The target is a bacterial DUF1643 domain-containing protein.

Target sequence: MQSDPEECRSGNGAIFDSSGSYRYALWRSWNDLPRVGFVMLNPNQADAELNDPTIRRCIGFAKAWGFGGLEVVNLFAYRAKTPQLLKQAAEPIGKDNDRYLFTLSGRVDLIILAWGNWGGFGGRHREVLPFFQTENIYTLGMTKLGHPKHPLYLRQDSDRIRWVE

Starting minibinder: GFKMSDEKYKIVRKMFVDFLEENPEKKDEIFNYLDDGNEEGAFFIATKKVFDSPLVEDEDLDDVLDIKDEVLEEFRQ

Predicted starting complex, target first:
């Protein structure tokens, strides 16, 4: 028994594989109101206790929109510091990652797609979109290259925009 | 106007200027990304050290974006 998506529901935390090289989920909770999910490219420095700037920005969005928590999952679970290193990884997705993506809609009330231009690597974004099984999907806007914008370069007062296929 | 103090503004601005002056190959890469319409590629190269700095607090993040844009515009010539 490696990881269990049900363990993402309480408190603050993160789920890694046994090596620590893959992060399948990260969550933060500050009250009992519903959670928002963010689907980003791949994990960086944040863990069960430590926030990075991207997670701090996402917390700001979730609070501004009236949510009580967030969960972060990724197209690729491999903890790469750069997209170039992610592209070089032998197993960038991570063996359990699809399970966390597929079950996300059962853990959050709203999904924000936010993986940026690199989300097209390997066609991964197309593989993942069918997993969510909900109509409650939004972005923070689209890049000129046609991908959902990454949260970190957006202003704190940015609003969500309904995803339309 | 900026919400951060004048002192913090000057430090953050200098971090961006120093990065571009000390790394002309990265400066070229940033502007190539911008010319290609890839704002995200330019953003990650230009801002990594500044956003990772302990000087930058959550309420500073919007200001940092504005300072980045000011400095890049000055270097575009």
């Amino acid at each position: 028994m490696q990881s269990d998506p049900e363990e993402c529901r309480s408190g603050n935390g993160a789920i890694f594989d046994s090596s620590g090289s893959y992060r399948y989920a990260l969550w933060r909770s500050w009250n009992d109101l519903p959670r928002v999910g963010f689907v980003m490219l791949n994990p960086n420095q944040a863990d069960a206790e430590l926030n990075d700037p991207t997670i701090r920005r996402c917390i700001g969005f979730a609070k501004a929109w009236g949510f009580g928590g967030l969960e972060v999952v990724n197209l690729f679970a491999y903890r790469a510091k750069t997209p170039q290193l992610l592209k070089q990884a032998a197993e960038p997705i991570g063996k359990d990652n699809d399970r966390y993506l597929f079950t996300l809609s059962g853990r959050v009330d709203l999904i924000i797609l936010a993986w940026g231009n690199w989300g097209g690597f390997g066609g991964r974004h197309r593989e993942v979109l069918p997993f969510f099984q909900t109509e409650n999907i939004y972005t923070l806007g689209m890049t000129k290259l046609g991908h959902p914008k990454h949260p970190l370069y957006l202003r704190q007062d940015s609003d969500r925009i309904r995803w339309v296929e | 106007g900026f919400k951060m103090s004048d002192e913090k503004y000057k430090i953050v601005r200098k971090m961006f200027v120093d990065f571009l002056e000390e790394n002309p190959e990265k400066k070229d890469e940033i502007f190539n990304y911008l010319d290609d319409g890839n704002e995200e590629g330019a953003f990650f190269i230009a801002t990594k050290k500044v956003f990772d700095s302990p000087l930058v607090e959550d309420e500073d993040l919007d200001d940092v974006l504005d300072i980045k844009d000011e400095v890049l515009e000055e270097f575009r010539q």

All structures and outcomes here are computed predictions of the interface, and none has been checked by experiment.

## Round 1: D62P

Binder residue D62, in helix 4, forms a salt bridge with the target's R57, rests against R155 and hydrogen-bonds to the backbone of Q156. What does D62P do?

Result: The mutation is predicted to destabilize the complex greatly, so the starting design remains the template. The variant has no reliable placement on the target. Proline removes the charge and probably distorts the helix too.

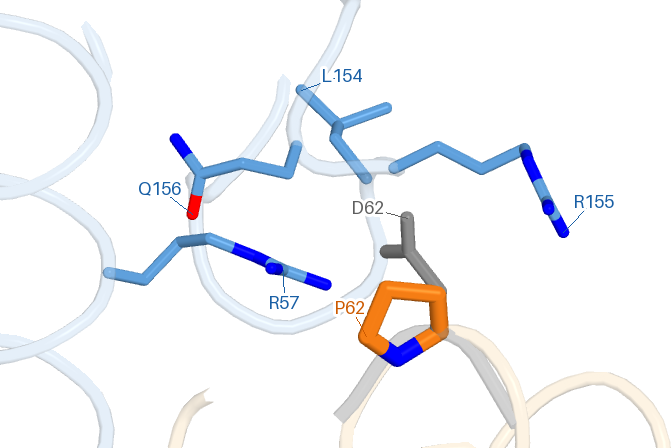
D62P overlaid on the template's pose, with the old side chain gray, the new one orange and target residues R57, R155 and Q156 blue. Only one of the repeated predictions is pictured each time, with dashes for its possible hydrogen bonds; the text goes by what most predictions agree on, which may be fewer bonds.

## Round 2: D62E

What if D62E lengthens the acid that meets the target's R57, R155 and Q156?

Result: A less stable complex is predicted, and the template stays. The binding pose becomes uncertain. Charge alone seems insufficient, perhaps because the extra carbon carries the carboxylate past its partners.

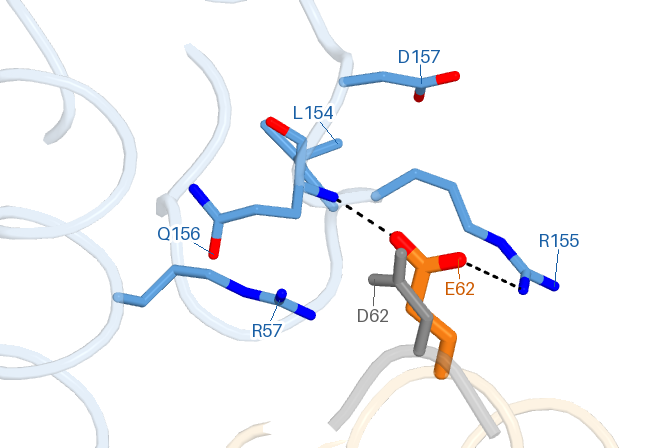
D62E beside target residues R57, R155 and Q156.

## Round 3: F43A

F43, in the binder's helix 3, lies against the target's L152 and Y153. What follows when F43A removes its ring?

Result: This is predicted to stabilize the complex greatly, and the variant becomes the template. A43 still touches Y153, while the binder's E40 leaves target G116, meets T143 and H150, and gains a hydrogen bond to the H150 backbone. The ring may have kept helix 3 from settling against these loops.

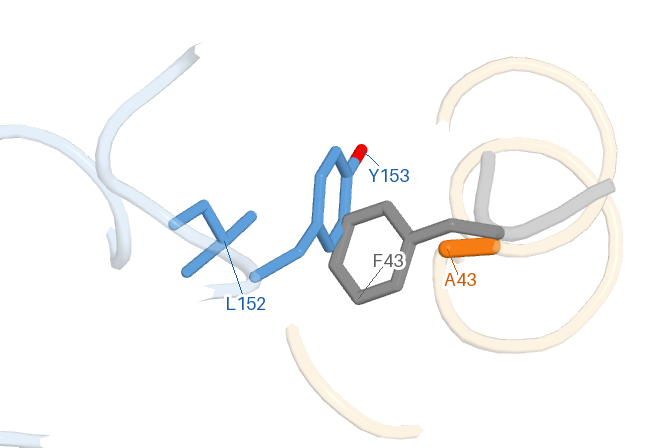
F43A next to target residues L152 and Y153.

## Round 4: E40D

In helix 3, the binder's E40 hydrogen-bonds to the target backbone at N117 and H150 and leans on T143 and H150. How does the shorter acid of E40D compare?

Result: It is predicted to destabilize the complex, so E40 stays. D40 only grazes the surrounding loops, which suggests that reaching those backbone groups takes glutamate's length.

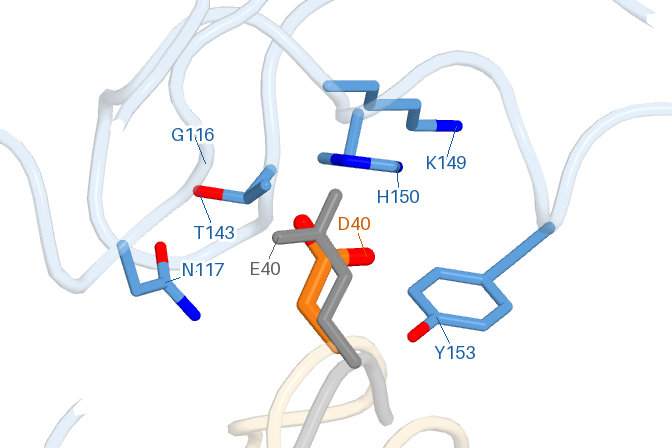
E40D among target residues N117, T143, H150 and Y153.

## Round 5: N38D

N38, in a binder loop, hydrogen-bonds to the target's N117 and touches L145. What is the effect of adding a charge with N38D?

Result: Predicted stability is about the same, and the template keeps N38. D38 makes both contacts, probably because it has nearly the same shape and can also accept a hydrogen bond.

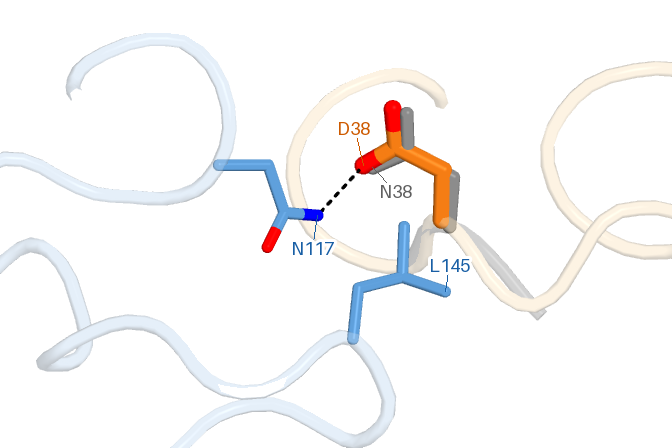
N38D with target residues N117 and L145.

## Round 6: D62K

The binder's D62 pairs with the target's R57 and also contacts R155 and Q156. What happens when D62K reverses its charge?

Result: The prediction is a far less stable complex, and D62 is retained. K62 touches R155 and Q156 and finds a salt bridge with target D157, but sits close to the positive R57. The binder's E40 also stops leaning on target H150. Trading attraction to R57 for repulsion likely outweighs the new pairing.

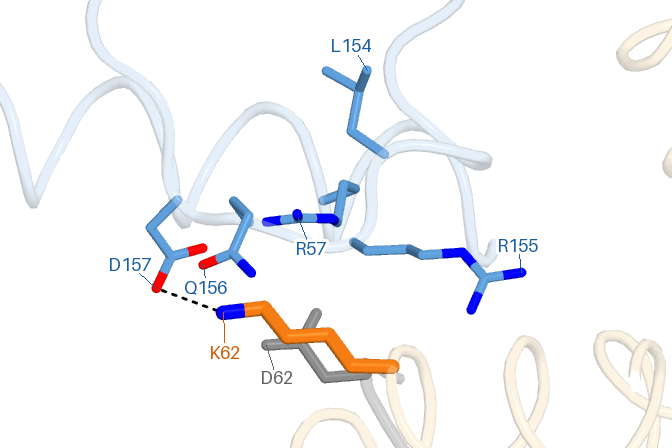
D62K near target residues R57, R155, Q156 and D157.

## Round 7: D66L

D66, in the binder's helix 4, makes a salt bridge with the target's R155. How does the nonpolar replacement D66L fare?

Result: Leucine is predicted to destabilize the complex and is not kept. It hardly reaches R155, so the ion pair appears to be lost with little packing in return.

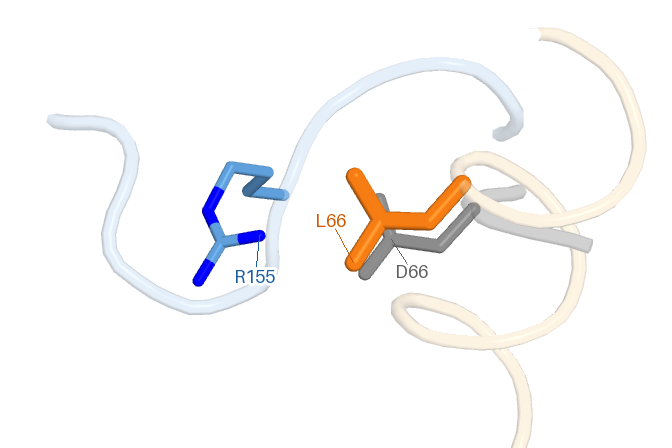
D66L opposite target residue R155.

## Round 8: D58A

D58, in the binder's helix 4, lies against the target's R56 and forms a salt bridge with it. What does trimming it with D58A do?

Result: The mutation is predicted to stabilize the complex and joins the template. A58 still touches R56 without the salt bridge, and the binder's E40 loses its packing against target H150. These contacts do not explain the gain, though alanine's preference for helices may contribute.

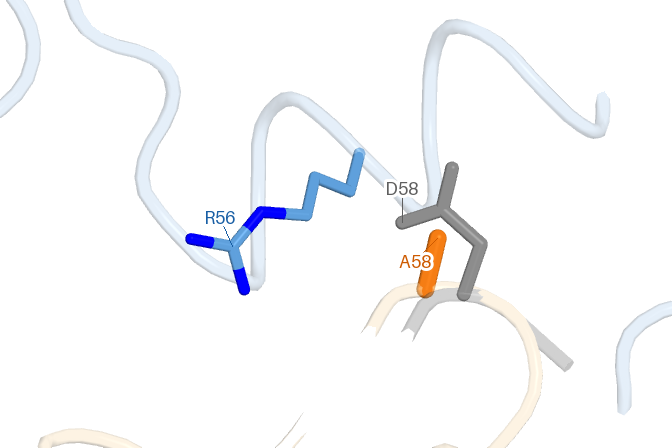
D58A beside target residue R56.

## Round 9: N38S

The binder's loop residue N38 contacts the target's N117 and L145. What comes of N38S, which puts a smaller polar group there?

Result: Strong destabilization is predicted, and the template is unchanged. S38 only brushes target N117 and T143, and the binder shifts. Its E39 loses a salt bridge with target K144, and its E40 lets go of N117 and T143. New contacts form from E40 to target W118 and from binder F44 to target H150 and L152. Serine may be too short to hold the loop in place.

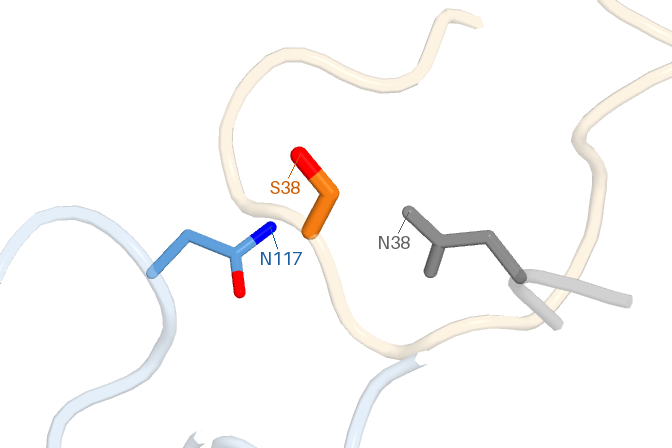
N38S near target residue N117, with the old binder overlaid on the new pose.

## Round 10: D36E

D36, in the binder's helix 2, makes only glancing contact with the target's L145. What does extending it with D36E do?

Result: The complex is predicted to be about as stable as before, and D36 stays. E36 is just as marginal a neighbor of L145, suggesting that neither acid contributes much here.

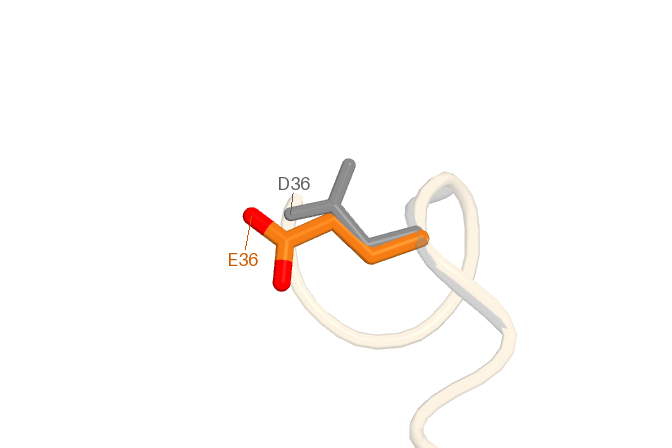
D36E, with no target residue near enough to show.

## Round 11: E40L

The binder's E40 touches the target's T143 and hydrogen-bonds to the backbone of N117 and H150. What if E40L makes it hydrophobic?

Result: Leucine is predicted to destabilize the complex severely, so the template keeps E40. No dependable pose emerges. Together with E40D, this suggests that the site needs both reach and hydrogen-bond acceptors.

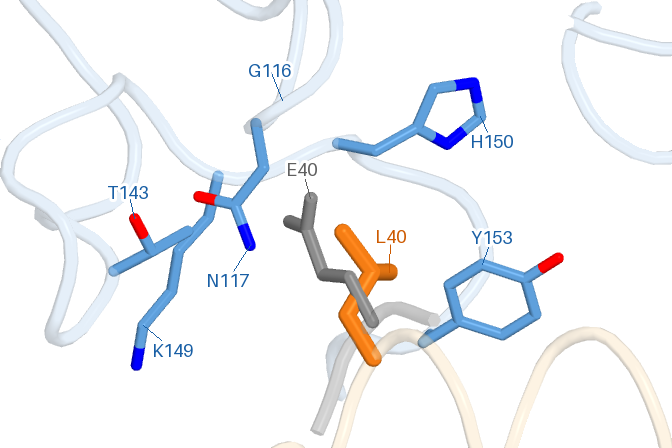
E40L among target residues N117, T143, H150 and Y153.

## Round 12: L61F

L61, in the binder's helix 4, rests on the target's R57. How does the larger, aromatic side chain of L61F compare?

Result: A more stable complex is predicted, and F61 enters the template. The ring touches target P53, R56, R57 and L152. Binder E40 regains its packing against target H150, while binder A58 parts from R56. Phenylalanine probably fills space that leucine leaves open between the target's helix and loop.

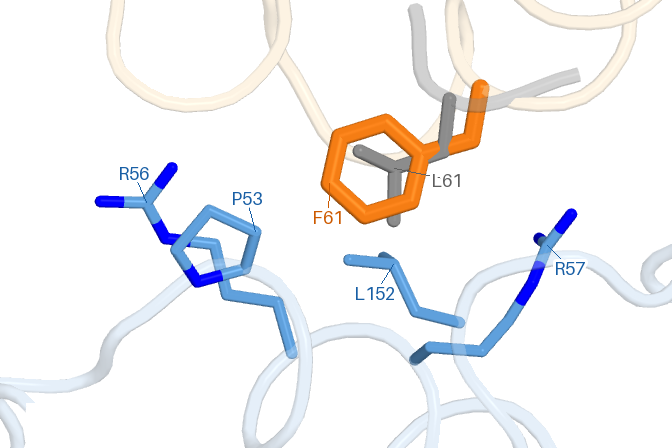
L61F with target residues P53, R56, R57 and L152.

## Round 13: D62Q

What happens when D62Q puts a neutral amide in place of the binder acid that contacts the target's R57, R155 and Q156?

Result: The complex is predicted to be much less stable, and D62 remains. Q62 keeps the R155 contact and the hydrogen bond to Q156 but lacks the R57 salt bridge. All the replacements at this position point to a need for a short, negatively charged side chain.

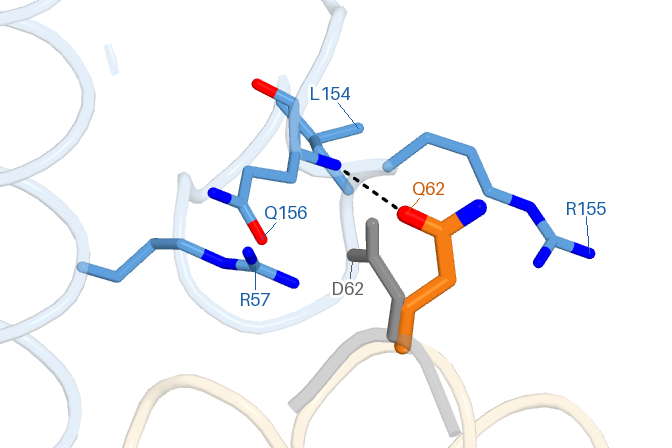
D62Q beside target residues R57, R155 and Q156.

## Round 14: Y33F

Y33, in the binder's helix 2, hydrogen-bonds to the target's Q84. What does removing its hydroxyl with Y33F do?

Result: Predicted stability hardly changes, and the template keeps Y33. F33 has no consistent contact with the target, so the hydrogen bond seems to add little.

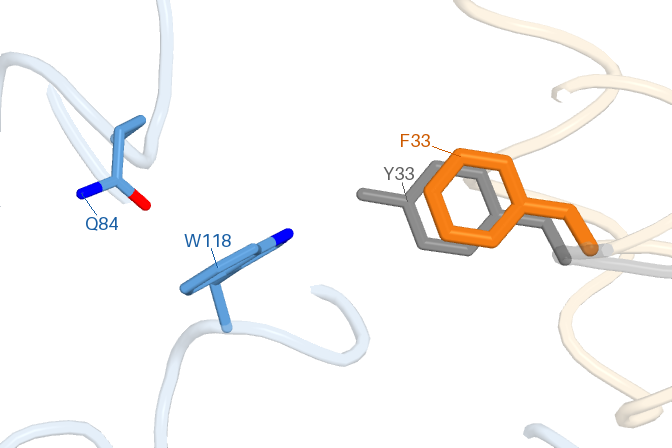
Y33F near target residues Q84 and W118.

## Round 15: F51V

F51, in the binder's helix 3, sits against the target's P53, L152 and Y153. What follows when F51V shrinks it?

Result: Valine is predicted to destabilize the complex greatly, so F51 stays. V51 keeps P53 and forms a hydrogen bond from its backbone to target R56, but loses L152 and Y153. It is probably too small to span this hydrophobic patch.

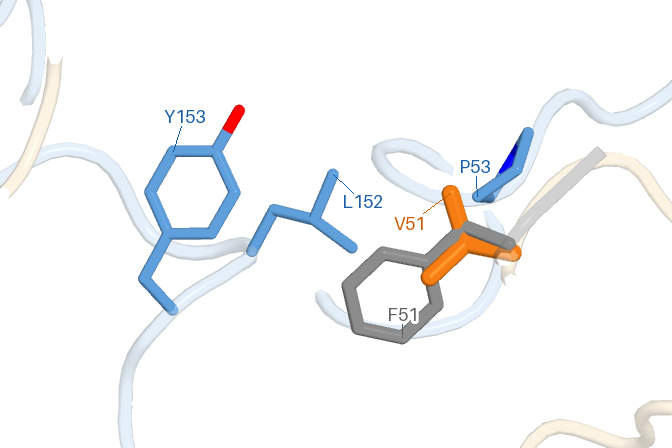
F51V with target residues P53, L152 and Y153.

## What do the predictions favor?

The best design carries F43A, D58A and L61F, and is predicted to form a far more stable complex than the starting design.

Final sequence: GFKMSDEKYKIVRKMFVDFLEENPEKKDEIFNYLDDGNEEGAAFIATKKVFDSPLVEAEDFDDVLDIKDEVLEEFRQ

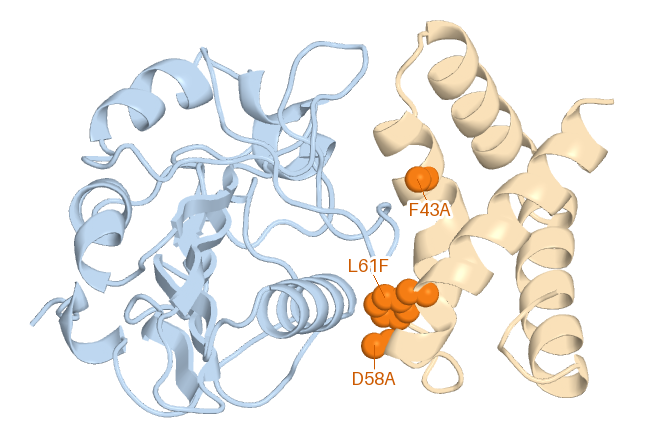
The whole final complex, with the target pale blue, the binder pale orange and the side chains changed by F43A, D58A and L61F as orange spheres.

The predictions favor two acids of specific length on the binder: E40 to reach the target backbone at N117 and H150, and D62 to pair with target R57. Binder D66 adds a salt bridge to target R155, and position 38 suits either asparagine or aspartate against target N117. Aromatic rings at binder positions 51 and 61 cover the target's P53 and L152, whereas position 43 does better with a small side chain.

Mutations to avoid are those that alter the length or charge of E40 or D62, make D66 nonpolar, or shrink N38 or F51. Some polar contacts appear dispensable: the binder's position 58 favors alanine over a salt-bridging aspartate, and Y33 can lose its hydrogen bond at little predicted cost.